The target was a T9SS type A sorting domain-containing protein from Flavobacteriales, or possibly one domain of it. Its binding site lay mainly across a face of β-strands and an adjoining loop.

Target sequence: MRKFLFLFLFGIIGFGQMKAQSFQMGKSPQAANDKELIAYPNPAKDFLYLKTTDPNVKIKSATFYSILGNVVADVQINANYSEIRIDKLKQGRYLMRYVLSNNTQKIIQIIKQ

Starting design, a 74-residue minibinder: SEEEKEAELEELREFLEFMKSFLKNYEKYHAKLKKALKKDPGDKKLQKRVKEFSDFEKFLKEEIREIEEELAAN

Folding the sequences together gives this model.
């Protein structure tokens, strides 16, 4: 990470699973399409669970980025539900970009404890 | 209720600030990768990484713009 060359392969290999919880705890934002995917728990410790609100829509993939912009995990899912193991991620905030089978792409914040 | 609406707007503002901070760091990394590619233009792995950074940076900017529009409408 502190090197001038970015080592995506190293980060991807080391972080195959992640865990977080976001906006679905308690209240939802009033933004459009903000309820297409539920990610829980957020904050998370060891596991993050992803679930589409419409079981006919699948999660194609989820990509996790550190605050420094590094891809730390990239998970191919192809299901309406997934368990992602994030016990190896350092404590902190991450962006999770998800891609759905209906071609929706969105970003949510994931907090690893 | 109005209290719930204000809390949701504040949460959205906090998320926007996080995304802007993320984008700032991401642009710094992107610039470093572009400089590295100039030094070794035939490096296919580096070409791919620069493209990946460009694509996600564009996506981030669009998401930020949409959030800013949402906040301006409320």
């Amino acid at each position: 990470m502190r090197k001038f060359l970015f080592l995506f392969l190293f980060g991807i290999i080391g972080f195959g699973q992640m865990k977080a919880q976001s906006f679905q705890m308690g209240k939802s934002p009033q933004a459009a399409n903000d309820k297409e995917l539920i990610a829980y728990p957020n904050p998370a410790k060891d596991f993050l669970y992803l679930k589409t609100t419409d079981p006919n829509v699948k999660i194609k993939s989820a990509t996790f980025y550190s605050i420094l912009g590094n891809v730390v995990a990239d998970v191919q899912i192809n299901a309406n539900y997934s368990e992602i193991r994030i016990d190896k991620l350092k404590q902190g905030r991450y962006l999770m970009r998800y891609v759905l089978s209906n071609n929706t792409q969105k970003i949510i914040q994931i907090i690893k404890q | 209720s109005e209290e719930e609406k204000e809390a949701e707007l504040e949460e959205l503002r906090e998320f926007l600030e996080f995304m802007k901070s993320f984008l700032k760091n991401y642009e710094k990394y992107h610039a470093k990768l572009k400089k590295a590619l100039k030094k070794d233009p035939g490096d296919k792995k580096l070409q791919k990484r620069v493209k990946e950074f460009s694509d996600f940076e564009k996506f981030l900017k669009e998401e930020i713009r949409e959030i800013e529009e949402e906040l301006a409408a409320n």

None of these binders was made or assayed; all structures and outcomes were computed.

The target's strands presented Tyr65, Leu95 and Ile107 alongside Arg93 and Arg97, and its loop ran from Ser66 to Asn70. The binder approached with Phe15, Phe18, Phe22, Asn25 and Tyr26 on helix 1, and Phe56 and Phe59 on helix 2. Each mutant was built from the best design so far, the incumbent, and compared with it.

The first mutant was F56D/F59Q/E63Q, all on helix 2. Phe56 had rested against the target's Tyr65, Arg97 and Ile107, Phe59 against its Gln105 and Ile107, while Glu63 grazed Ile107. The takeaway was that predicted binding deteriorated. No reliable complex emerged. Trading two aromatic rings for polar groups probably cost hydrophobic contact, though no single edit could be blamed.

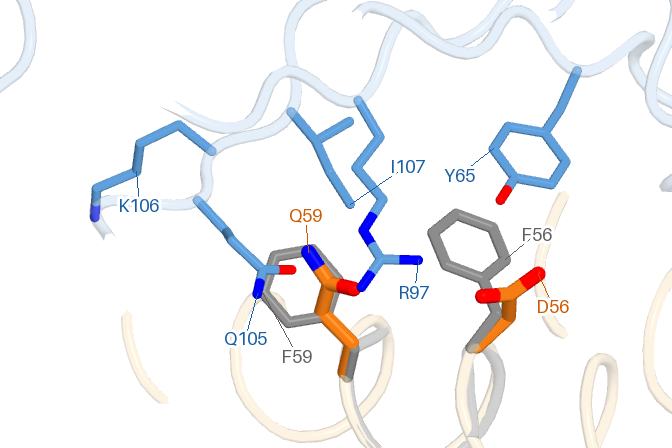
F59Q and F56D overlaid on the earlier pose, with old side chains gray, new ones orange, and target residues Tyr65, Arg97, Gln105, Lys106 and Ile107 blue. These views use one predicted model apiece and draw its polar contacts as dashes; the text counts only contacts that most of the models share.

F22N replaced a helix 1 ring that touched the target's Tyr65, Ser66, Ile67, Gly69 and Leu95. Should the binder carry this edit, the prediction ran, its affinity would fall. The mutant could not be placed with confidence, presumably because a small amide could not fill the largely nonpolar junction of loop and strands.

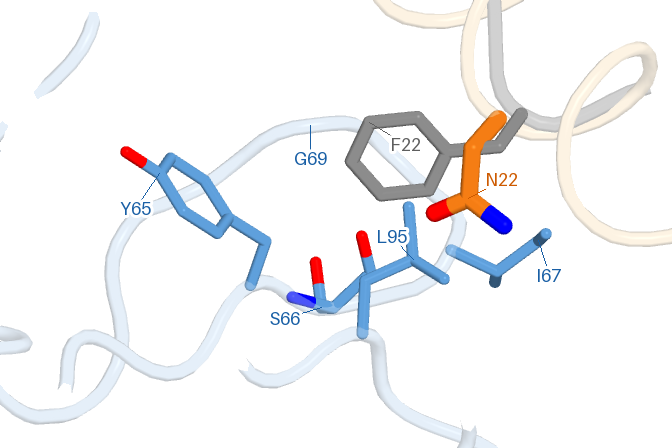
F22N on the earlier pose, with target Tyr65, Ser66, Ile67, Gly69 and Leu95.

F56I put a branched aliphatic side chain where the ring had met the target's Tyr65, Arg97 and Ile107. In its presence, modelled binding appeared diminished. Again there was no trustworthy pose to inspect, but hydrophobicity alone seemed insufficient here.

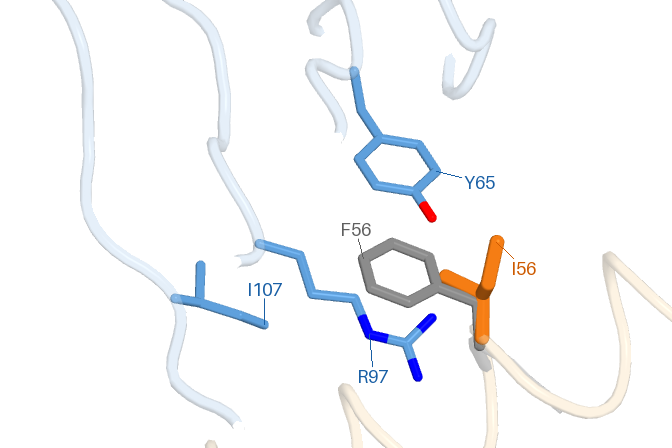
F56I on the earlier pose, beside target Tyr65, Arg97 and Ile107.

K45R altered a helix 2 lysine that had no lasting contact with the target. Put simply, the binder was predicted to stick about as before. The pose moved, but arginine kept the charge and likewise found no partner.

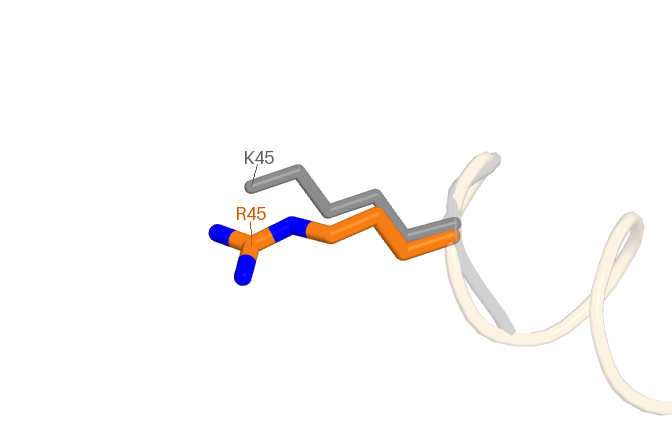
K45R, with the old binder laid onto the new pose and no target residue near enough to draw.

Y29G/F53Y/F56V changed three aromatics. The binder's Tyr29 had brushed the target's Leu68 and Asn70, Phe53 had brushed its Gly69, and Phe56 had covered its Tyr65, Arg97 and Ile107. When it came to this mutant, computed binding stayed roughly where it was. In a shifted pose, Gly29 and Tyr53 made no steady contact, and Val56 only just reached Tyr65. The contacts did not explain why losing Phe56 was tolerated here; another edit may have compensated.

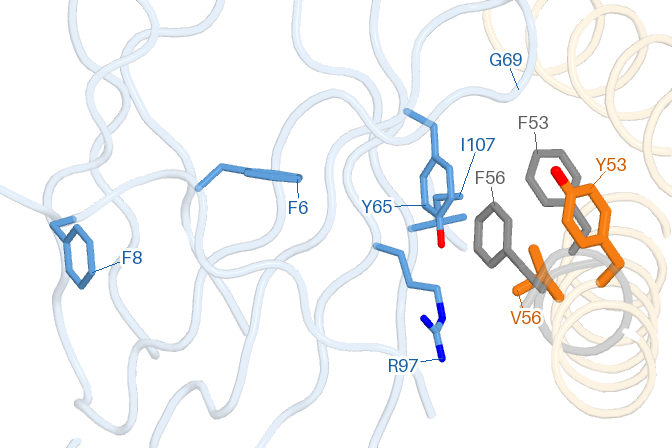
F56V and F53Y, with target Phe6, Phe8, Tyr65, Gly69, Arg97 and Ile107.

F53Y alone added a hydroxyl to the helix 2 ring that skimmed the target's Gly69. Binding was computed for this edit, which neither helped nor hurt appreciably. The binder shifted and the tyrosine held no contact, suggesting a peripheral position.

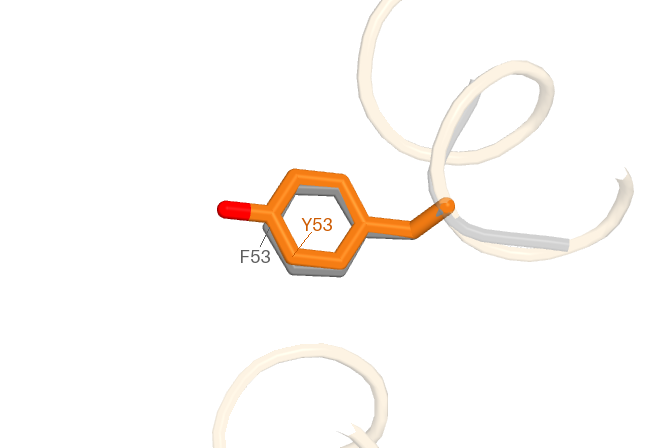
F53Y, with the old binder superposed on the new pose and no target residue within drawing range.

E11D shortened a helix 1 glutamate that lightly touched the target's Phe23. Here the takeaway was that predicted binding held steady. The pose changed and aspartate engaged nothing consistently, so the original touch probably mattered little.

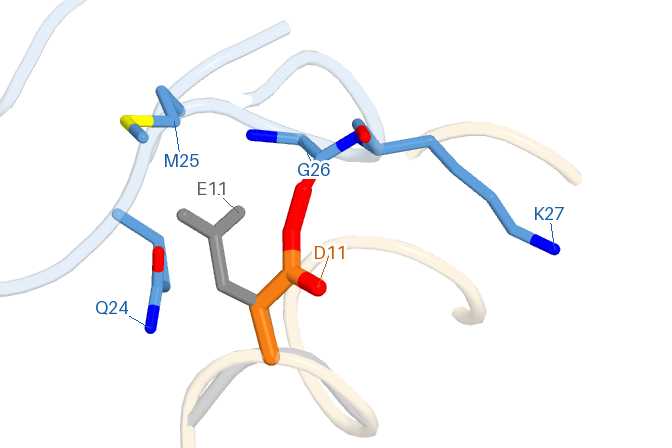
E11D in the new pose, with target Gln24, Met25, Gly26 and Lys27.

E27Q removed a helix 1 charge that had no regular partner on the target. Should the binder carry it, affinity was expected to remain much the same. Although the pose moved, glutamine also stayed out of the interface.

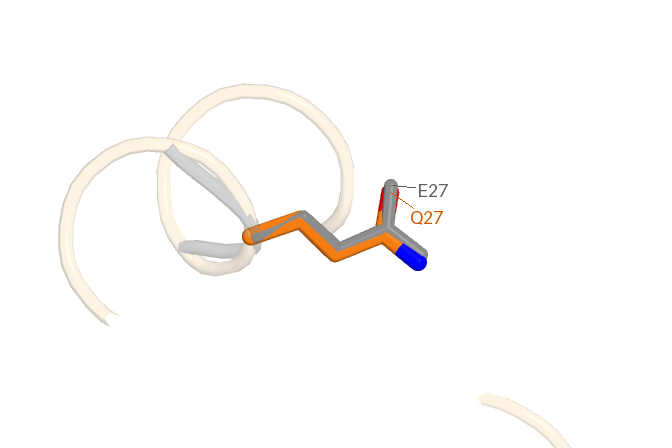
E27Q in the new pose, with no target residue close enough to show.

E8H/K45S/E52D changed one residue on helix 1 and two on helix 2, none in steady contact with the target. With these edits present, modelled binding appeared unaffected. The replacements were equally unengaged in a shifted pose, and the starting design remained the incumbent.

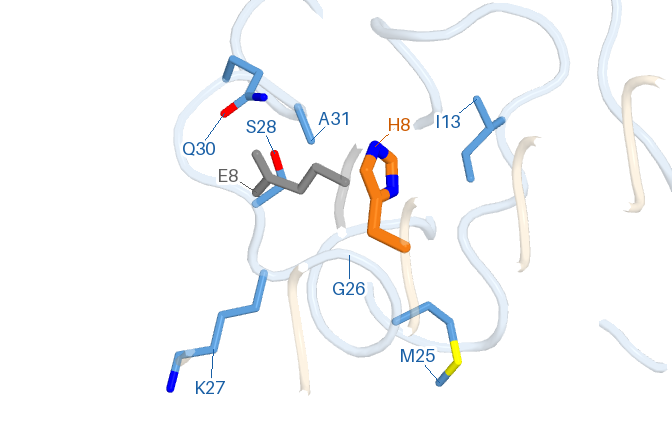
E8H, with target residues including Ile13, Met25, Lys27 and Gln30.

S21V replaced a helix 1 serine that made no persistent contact with the target. Put simply, the binder was predicted to stick far more tightly. Val21 packed against the target's Ile67, and as the pose adjusted, the binder's Met19 and Glu63 settled against target Ile107, and Phe56 against target Leu95. Valine probably gave Ile67 a nonpolar partner that serine could not, helping to seat both helices. This mutant became the incumbent.

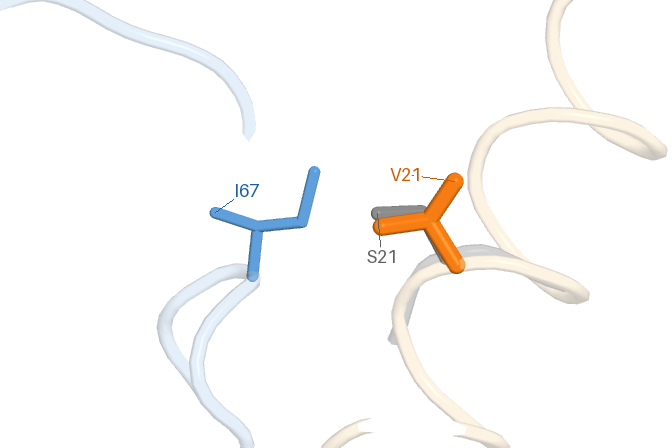
S21V beside target Ile67, with the old binder laid onto the new pose.

F22I exchanged the ring lying against the target's Tyr65, Ser66, Ile67, Gly69 and Leu95 for a smaller hydrophobe. Now, when it came to this edit, predicted binding got worse. Ile22 retained only Ile67 and Leu95, and in the altered pose the binder's Phe56 lost target Leu95 and Ile107. Isoleucine apparently lacked the breadth to span this spot.

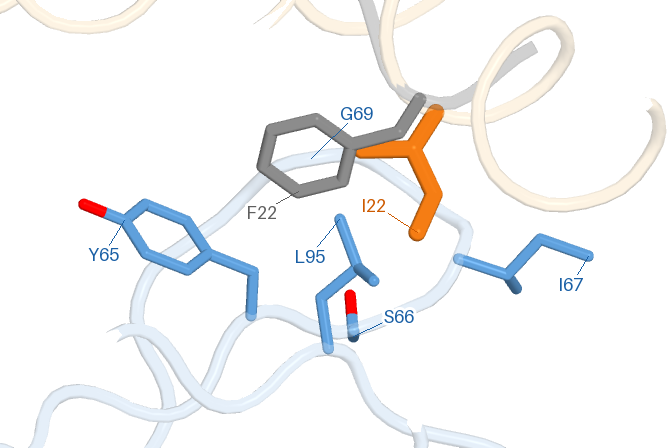
F22I, with target Tyr65, Ser66, Ile67, Gly69 and Leu95.

Y29N changed a helix 1 tyrosine that, in the incumbent, leaned on the target's Gly69 and Asn70. Binding was computed for this edit, which helped greatly. The pose shifted and Asn29 hydrogen-bonded to the backbone of target Leu68. A short amide likely suited the loop's exposed backbone better than a bulky ring did. Y29N joined S21V in the incumbent.

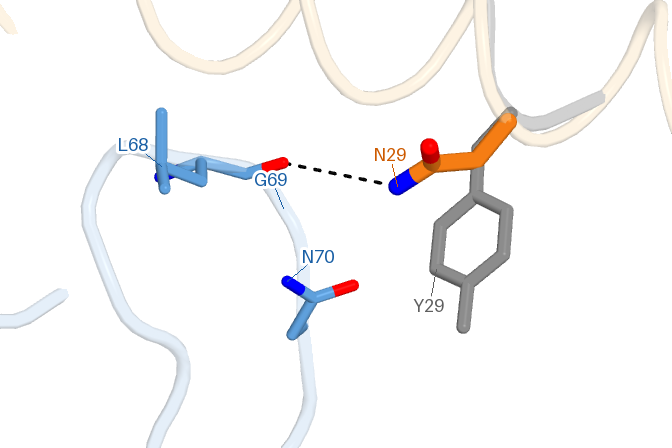
Y29N in the new pose, with target Leu68, Gly69 and Asn70.

F22M substituted a flexible chain for the ring, which still contacted the target's Tyr65, Ser66, Ile67, Gly69 and Leu95. The takeaway was that modelled binding deteriorated. Met22 kept Tyr65, Ile67 and Leu95, but the binder moved. Its Glu11 and Glu14 gained salt bridges to target Arg93, and Glu11 a hydrogen bond to target Gln109. Meanwhile its Asn29 lost the backbone bond, and its Phe15 and Phe56 left target Ile108 and Ile107, respectively. The new polar contacts apparently could not repay those losses.

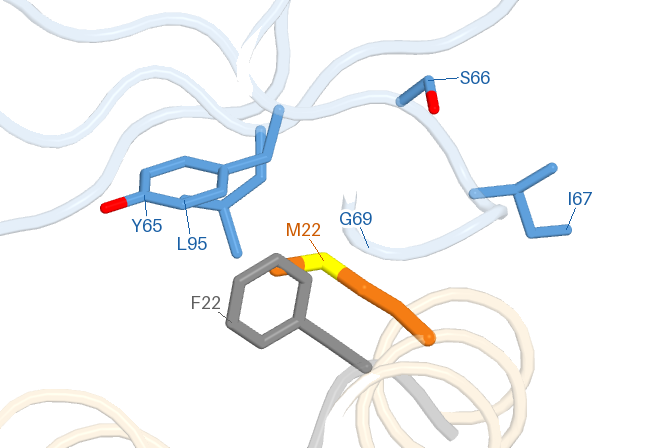
F22M among target Tyr65, Ser66, Ile67, Gly69 and Leu95.

E11A/M19L/E66K involved both helices. In the incumbent, Glu11 had no steady partner, Met19 lay against the target's Ile107, and Glu66 grazed the target's Arg2 and Leu5. Should the binder carry all three edits, its affinity was predicted to rise. In the adjusted pose Leu19 reached target Leu95 as well as Ile107, while Ala11 and Lys66 made no lasting contact. Leucine's added packing was a plausible cause, but no mutant isolated it. All three edits were carried forward.

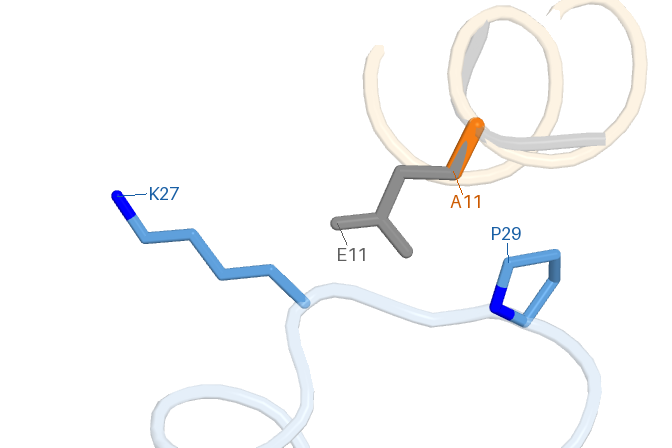
E11A in the new pose, with target Lys27 and Pro29.

F56L replaced the helix 2 ring that now covered the target's Tyr65, Leu95, Arg97 and Ile107. In its presence, predicted binding appeared sharply diminished. The pose shifted and Leu56 held only Tyr65. Leucine probably could not reproduce a flat face that met both the hydrophobic residues and the arginine.

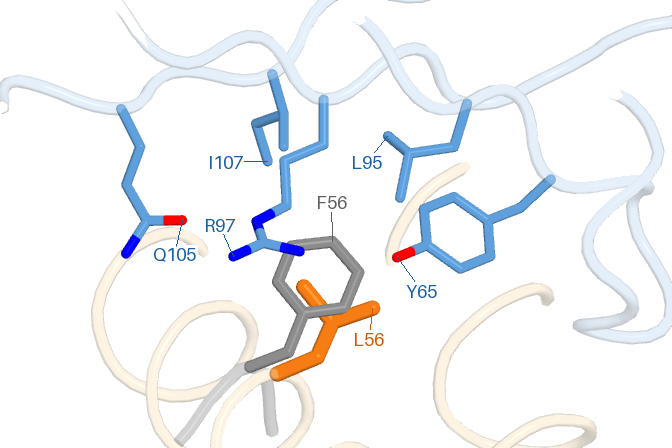
F56L, with target Tyr65, Leu95, Arg97, Gln105 and Ile107.

L19Y/F22S/N29S altered three helix 1 contacts. Leu19 had touched the target's Leu95 and Ile107, Phe22 had bridged its loop and strands, and Asn29 had hydrogen-bonded to its Leu68 backbone and Asn70. Put simply, this mutant was predicted to stick far less tightly. No dependable pose was found. Losing Phe22 was a likely contributor, given the other edits there, but the three effects could not be separated.

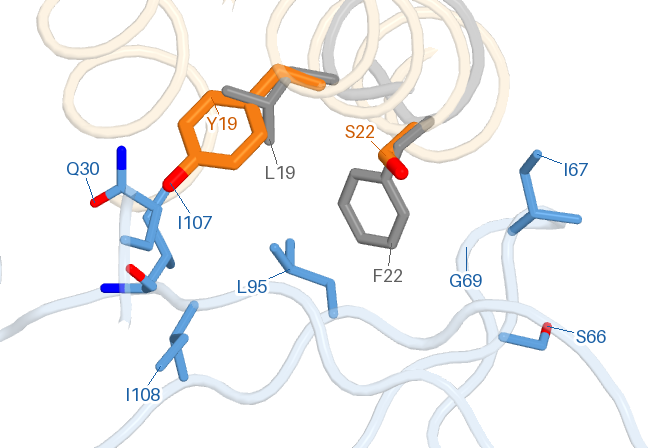
F22S and L19Y on the earlier pose, with target residues including Ile67, Gly69, Leu95 and Ile107.

The best design overall was therefore E11A/M19L/S21V/Y29N/E66K, with a confidently modelled interface and far better predicted binding than the start.

Its sequence: SEEEKEAELEALREFLEFLKVFLKNYEKNHAKLKKALKKDPGDKKLQKRVKEFSDFEKFLKEEIRKIEEELAAN

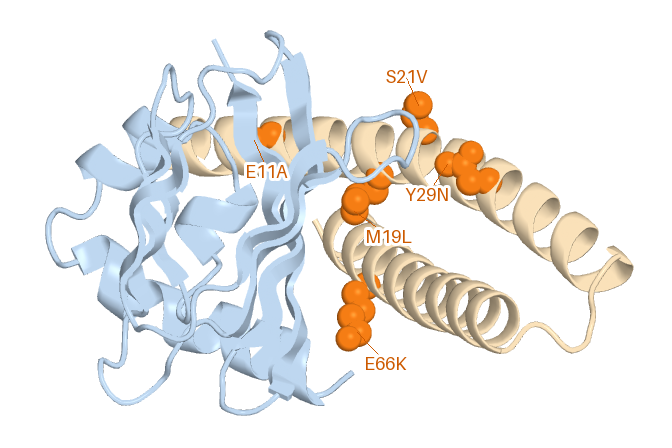
The whole final complex, with the target pale blue, the binder pale orange, and side chains that differ from the start as orange spheres.

The predictions favored a binder that covered the target's Tyr65, Ile67, Leu95 and Ile107 with nonpolar side chains, anchored by phenylalanines at binder positions 22 and 56. Beside these they favored a compact hydrophobe, valine, at 21, and possibly leucine at 19. The binder's Phe15, Phe18 and Phe59 extended the packing across the strands, though none was varied alone. Along the target's loop the preference was for short amides, with the binder's Asn29 and its unvaried Asn25 hydrogen-bonding to the backbone.

The things to avoid were a bulky tyrosine at 29 and smaller or polar replacements at 22 and 56, even though valine at 56 was tolerated in one combination. Edits at binder positions 8, 27, 45, 52 and 53, outside the main interface, made little predicted difference.